Mutational analysis of a minibinder against a Nocardioides ferritin-like protein

The target is a ferritin-like domain-containing protein from Nocardioides, possibly a single domain of it.

Target sequence: MTTTETVEALQTALAAEHAALFVYGSLGAQTSESATPHVFAEVVDAYSTHRAWRDLLTTRLREEGVEPVPAAPTYELPDIPANVIGVVKAACDLEARCCETYAYVVANTVGQDRSWAIQALTRAAVRQTALGLPPGSWPGASDLG

Starting binder sequence: MSEKEEKREFTKKILSKLKPQDVNLTEDDLKLLGKDLAEAMGSDDEEDEEFIYQFAKQLYEKK

Predicted starting complex, target first:
Amino acid sequence: MTTTETVEALQTALAAEHAALFVYGSLGAQTSESATPHVFAEVVDAYSTHRAWRDLLTTRLREEGVEPVPAAPTYELPDIPANVIGVVKAACDLEARCCETYAYVVANTVGQDRSWAIQALTRAAVRQTALGLPPGSWPGASDLG
Amino acid sequence: MSEKEEKREFTKKILSKLKPQDVNLTEDDLKLLGKDLAEAMGSDDEEDEEFIYQFAKQLYEKK
């Protein structure tokens, strides 16, 4: 039986994913594929990942007979330089927030919901860590140098 | 540094950022985390899974 805590956690994650998709969409628009192809590919991959998570959370909430929280029409964008260095920092900060969100979800879920949240937490942490490494340490690092 | 050493240092950074002592993970959760991280780093080597699991367990037991 799904608890109120589990539903609140899944809705919180879904709300966070709506915001993440808006931000990554903007980061993609700010990233030149020709000038910085590896950062662009990373942003596109991250967008695709968060879209998949949004869709899974939506389905999971509907399975429980709960109306998934809708996306807001717009979101506050990060206040960062409009260049590829700013894009990478914004993505890194966003994945750090995703880690906080999914740690909260893990703490408030059980069973398959918890197992999935651990996977999401892990994937967010991997991306955050890669994006925070010095130039030369990850595929997009050559774009920064 | 070898590829294996780079993977292990990357893994330690991830686990330290996750603050596993703040999340009450079970033994099965830690094993899942080990498998997930190994896969994320392109490894299906049981030795890498075991390293991740043992390091995560050490961090959780220190709290």

All structures and binding effects described here are predicted by computation, and none is measured.

(1) With L25D and E39Q, the binder's predicted association with the target deteriorates. Loop residue L25 originally rests against target I118, whereas E39, in the second helix, only grazes target R123. The variant cannot be placed reliably on the target. A charge beside nonpolar I118 is a plausible cause, although the mutations are not tested separately.

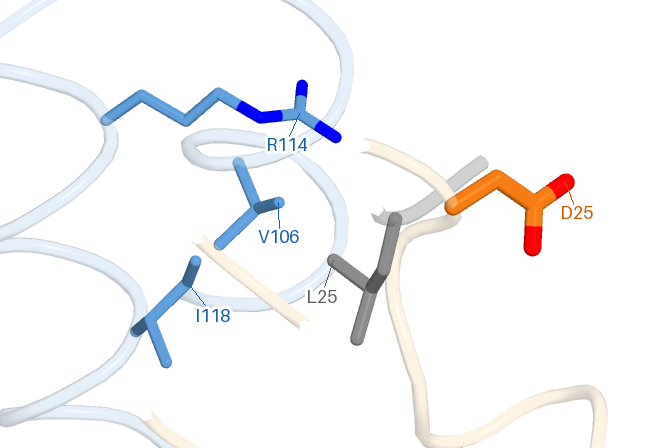
L25D near target V106, R114 and I118, with the designs superimposed; in all close-ups the old side chain is gray, the new one orange and target residues blue. Throughout, dashed lines are the polar contacts of just the one model drawn; only those that persist from model to model count as bonds in the text.

(2) The variant carrying D29Q and L33N has lower predicted affinity than the current lead, still the starting design. D29, in the second helix, forms a salt bridge with target R114 and lies against I118, while L33 brushes target I118 and T122. Glutamine lacks the charge for that bridge and asparagine makes a nonpolar position polar. Either could explain why no dependable binding mode emerges.

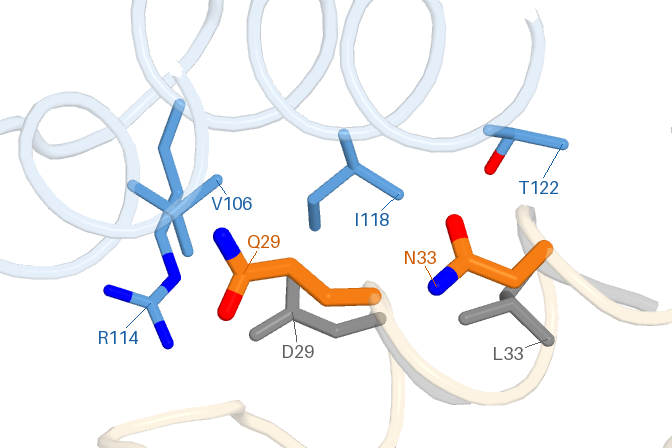
D29Q and L33N near target V106, R114, I118 and T122, with the designs superimposed.

(3) D29F and D36H render the binder less potent at binding the target in the model. Phenylalanine also forfeits the salt bridge to target R114, and histidine puts a ring where D36 meets target Q119 and T122. The variant's placement is uncertain, so the new contacts are unknown.

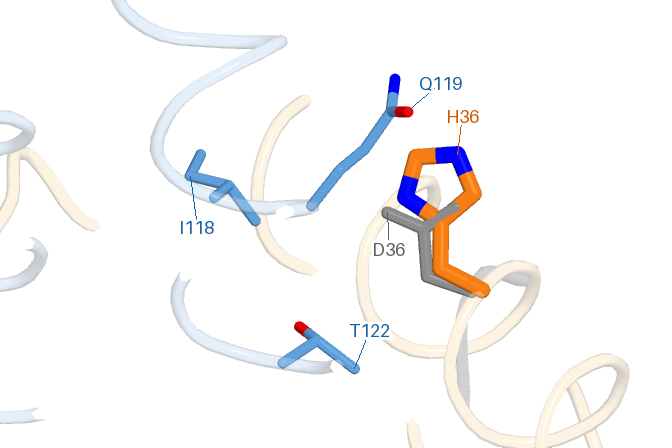
D36H near target I118, Q119 and T122, with the designs superimposed.

(4) With F10Y, predicted association holds about level, and the current lead is retained. F10, in the first helix, covers target V126, T129, A130 and L133, while tyrosine keeps only T129 and L133. The added hydroxyl appears to bring no advantage on this largely nonpolar patch.

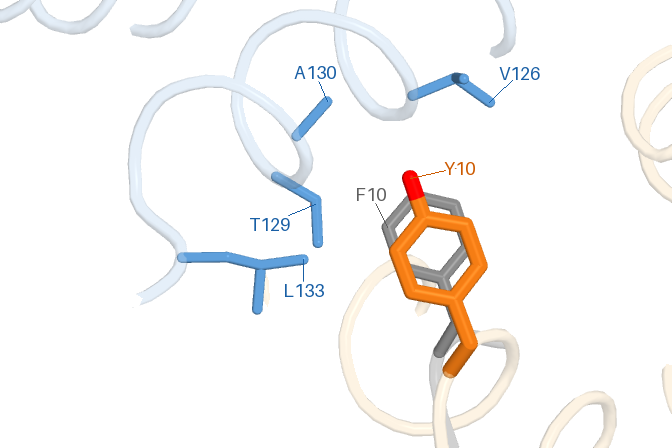
F10Y near target V126, T129, A130 and L133.

(5) For the design combining K17S, D22N and S43D, computed affinity is higher, and it becomes the current lead. K17, in the first helix, leans on target T129, whereas the short serine only skims Q128 and T129. In the loop, N22 comes lightly against target A107, where D22 had no persistent contact. Position 43 stays clear of the target. These faint contacts do not explain the gain, and no single mutation can be credited.

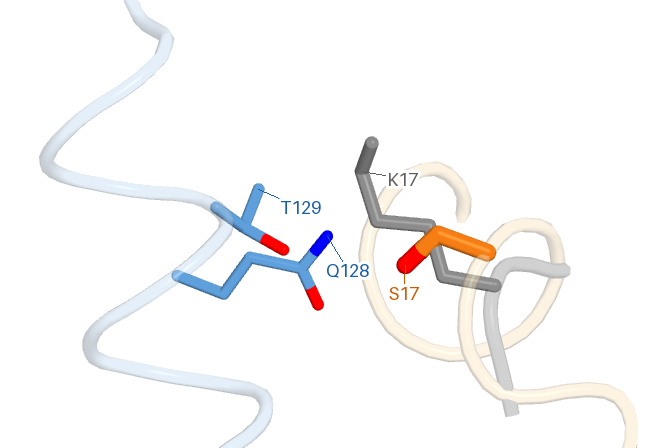
K17S near target Q128 and T129.

(6) L18Y weakens the binder's predicted hold on the target. L18, in the first helix, sits against target L121 and A125. Tyrosine keeps both, reaches T122 and hydrogen-bonds to it, including to its backbone, while binder D29 gains closer contact with target R114. The additional contacts do not help, perhaps because this site suits a compact nonpolar side chain better than a large ring with a polar tip.

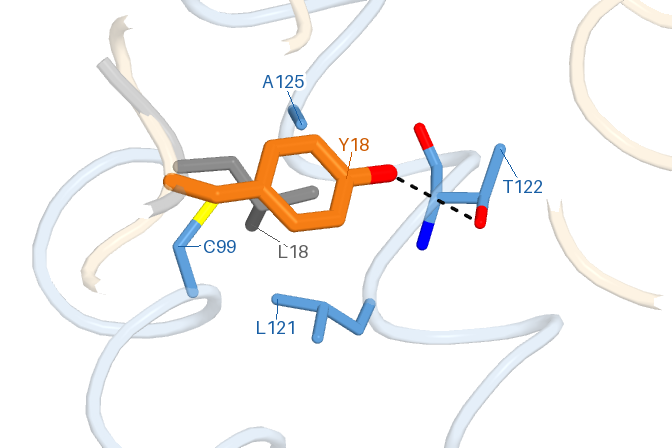
L18Y near target C99, L121, T122 and A125.

(7) With L18A, L32G and D36Q, modelled association deteriorates sharply, and no reliable complex is obtained. Alanine shortens the side chain facing target L121 and A125, glycine removes the one facing S115 and I118, and glutamine alters the contact with Q119 and T122. Lost hydrophobic burial probably contributes, and glycine may also destabilize the second helix.

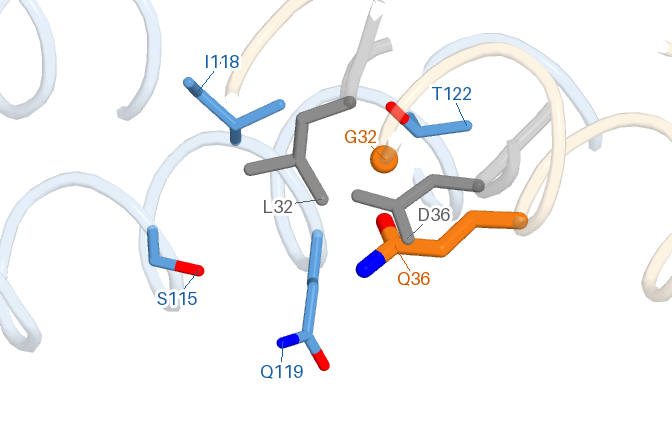
D36Q and L32G near target S115, I118, Q119 and T122.

(8) The combination of F10T, D28S and D29E has lower predicted affinity than the current lead, with no well-defined position on the target. Threonine replaces the ring lying on target T129, A130 and L133, while D28 has no lasting contact to lose. Glutamate preserves the charge facing target R114 but lengthens its reach. Charge alone may be insufficient at position 29, although F10T could equally be responsible.

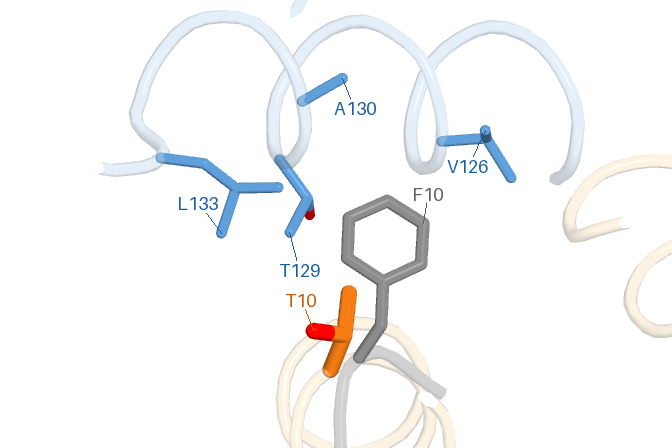
F10T near target V126, T129, A130 and L133.

(9) V23E and A40V leave the binder less potent in the prediction. Loop residue V23 contacts target A103, but glutamate finds no steady partner. In the second helix, valine at position 40 firms up alanine's marginal contact with target R123 and V126, and binder D29 settles against R114. Losing the nonpolar loop contact may outweigh these additions.

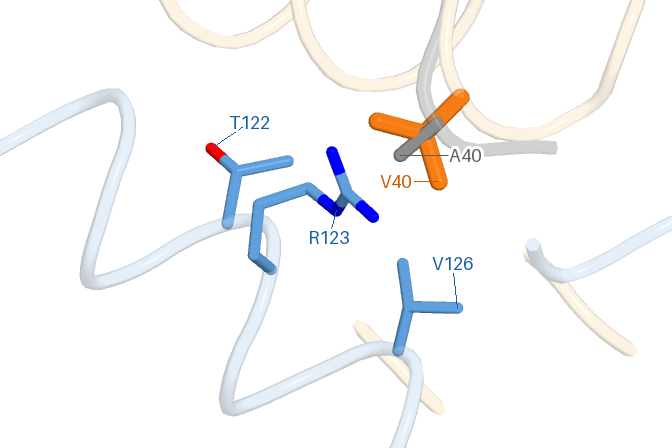
A40V near target T122, R123 and V126.

(10) With K13N, I14A and L25Q, predicted association deteriorates greatly, leaving the binding mode unresolved. In the current lead, I14 extends from the first helix across target A125, V126 and T129. K13 is only at the edge of target T129 and L133, as L25 is of V106 and R114. Truncating I14 removes the most substantial of these contacts and is the likeliest, though unproven, cause.

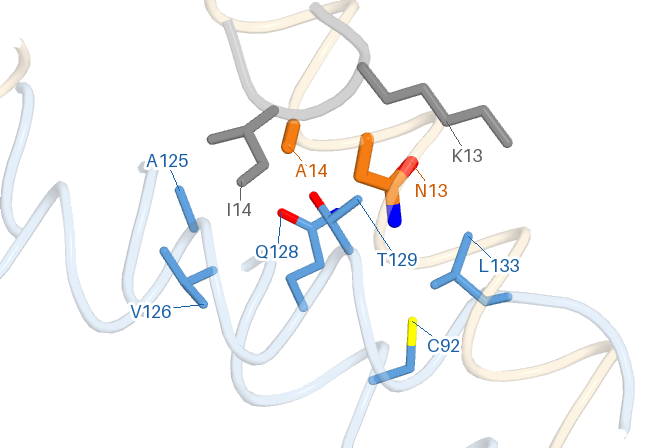
I14A and K13N near target C92, A125, V126, Q128, T129 and L133, with the designs superimposed.

(11) For the N22V and D29L variant, computed affinity is far lower, and its placement is unreliable. N22 makes only glancing contact with target A107. Leucine at position 29 might suit target I118, but it cannot pair with the charge of R114, which again points to the salt bridge as important.

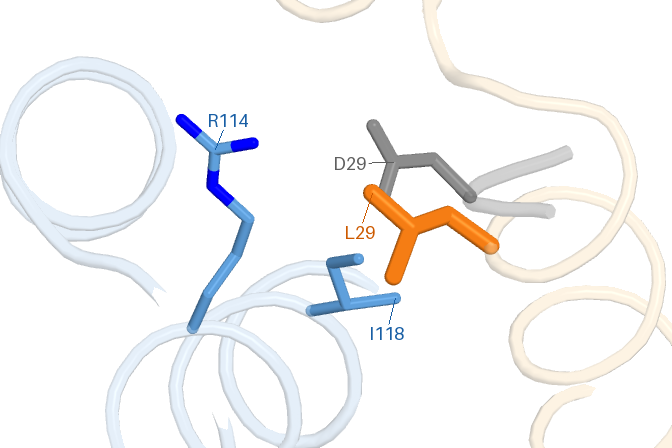
D29L near target R114 and I118.

(12) L18K, N24F and L32I make the binder much less potent in the model, which finds no convincing arrangement. Lysine brings a charge to the nonpolar site at target L121 and A125, and isoleucine changes the shape presented to S115 and I118. N24 hydrogen-bonds to target R114 through the backbone, so phenylalanine could disturb that bond indirectly, by changing the loop's conformation.

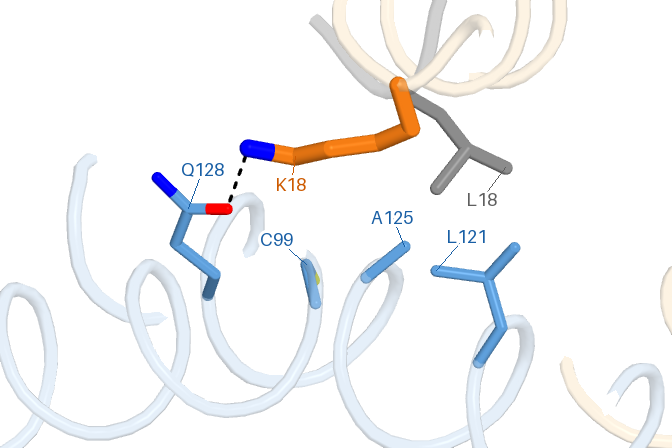
L18K near target C99, L121, A125 and Q128.

(13) With L37F and A40H, predicted association falls steeply. L37, in the second helix, lies against target T122, and A40 just reaches R123 and V126. The rings may crowd this face of the helix, although the modelled complex is too uncertain to show a clash.

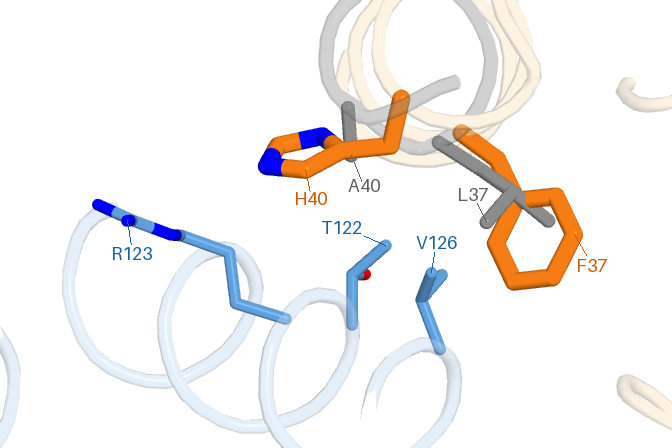
L37F and A40H near target T122, R123 and V126.

(14) The design with P20K and E39Y has far higher predicted affinity and becomes the current lead. P20, at the end of the first helix, has no steady target contact, whereas lysine forms a salt bridge with target E100. Neither residue at position 39 engages the target consistently. The binder also shifts: F10 leaves target A130 and L133 and gains A125, while I14 exchanges V126 for L121 and T122. The new charge pair, perhaps aided by removing a rigid proline, is an attractive explanation, but its effect is not isolated from that of E39Y.

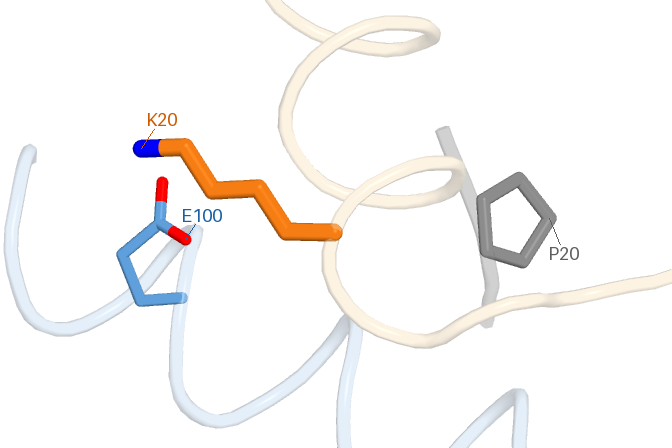
P20K near target E100, with the designs superimposed.

(15) F10V renders the binder more potent in the prediction, and this design takes over as the current lead. Valine touches the same target residues as phenylalanine does after the shift, A125, V126 and T129, while binder A40 loses contact with V126. The contacts alone do not explain the gain, although a compact nonpolar side chain may fit the new orientation more easily. The earlier tyrosine and threonine variants were made before the shift and are not directly comparable.

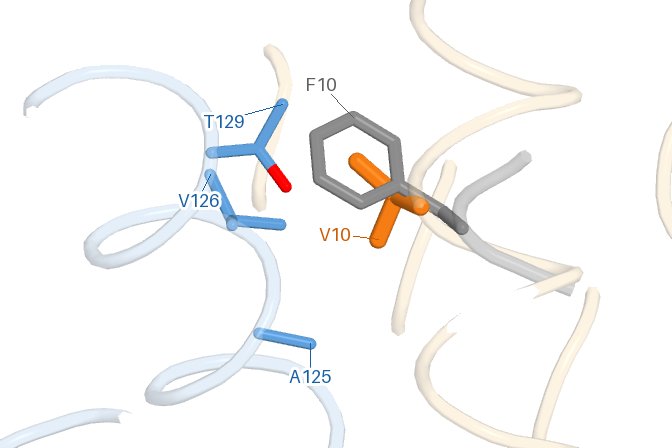
F10V near target A125, V126 and T129.

(16) With E9T, L18W and V23Y, predicted association deteriorates greatly. Position 9 grazes target T129 before and after. L18 now lies against target A103, V106 and L121, and tryptophan trades V106 for I118. Tyrosine keeps the contacts of V23 with target V106 and A107 and adds R114. The larger rings may fit this surface poorly despite reaching new residues, consistent with the result for L18Y.

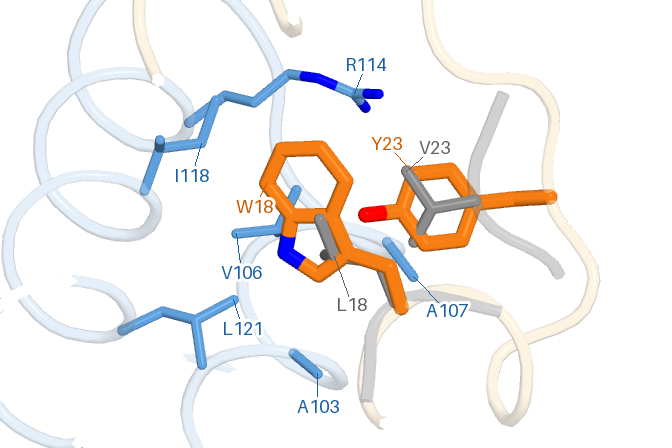
L18W and V23Y near target A103, V106, A107, R114, I118 and L121.

The best design overall is design 15, which carries F10V, K17S, P20K, D22N, E39Y and S43D. It is predicted to bind far better than the starting design, and its interface is modelled with confidence.

Final binder sequence: MSEKEEKREVTKKILSSLKKQNVNLTEDDLKLLGKDLAYAMGDDDEEDEEFIYQFAKQLYEKK

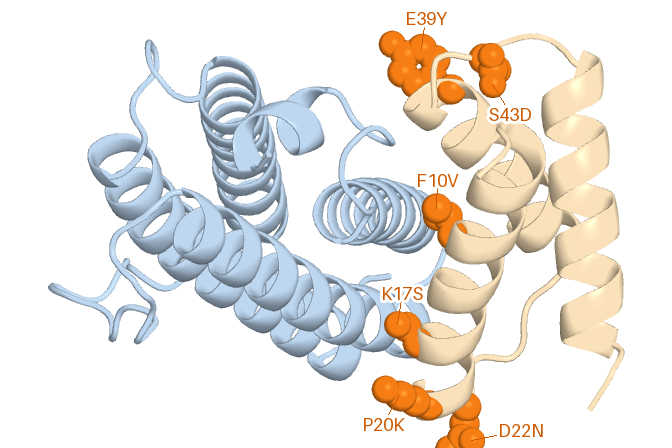
The final complex, with the target in pale blue, the binder in pale orange and side chains that differ from the start as orange spheres.

For this target, the predictions favor a core of medium-sized aliphatic side chains. Binder V10 and I14 cover the target helix from L121 to T129, L18 and V23 meet the patch formed by A103, V106, A107 and L121, and L32 and L37 rest on I118 and T122, respectively. Polar interactions flank this core. On one side, binder K20 pairs with target E100, which also accepts a hydrogen bond from S17. On the other, target R114 forms a salt bridge with D29 and a backbone hydrogen bond with N24, while nearby D36 lies against target Q119 and T122.

The predictions disfavor replacing D29, shortening I14, L18 or L32, introducing charge at positions 18, 23 or 25, and placing rings at positions 18, 23, 37 or 40. Apart from L18Y, these cautions rest on combined mutations and remain tentative. Overall, the models favor closely fitting nonpolar side chains and complementary charges at the edges over bulkier residues that merely add contacts.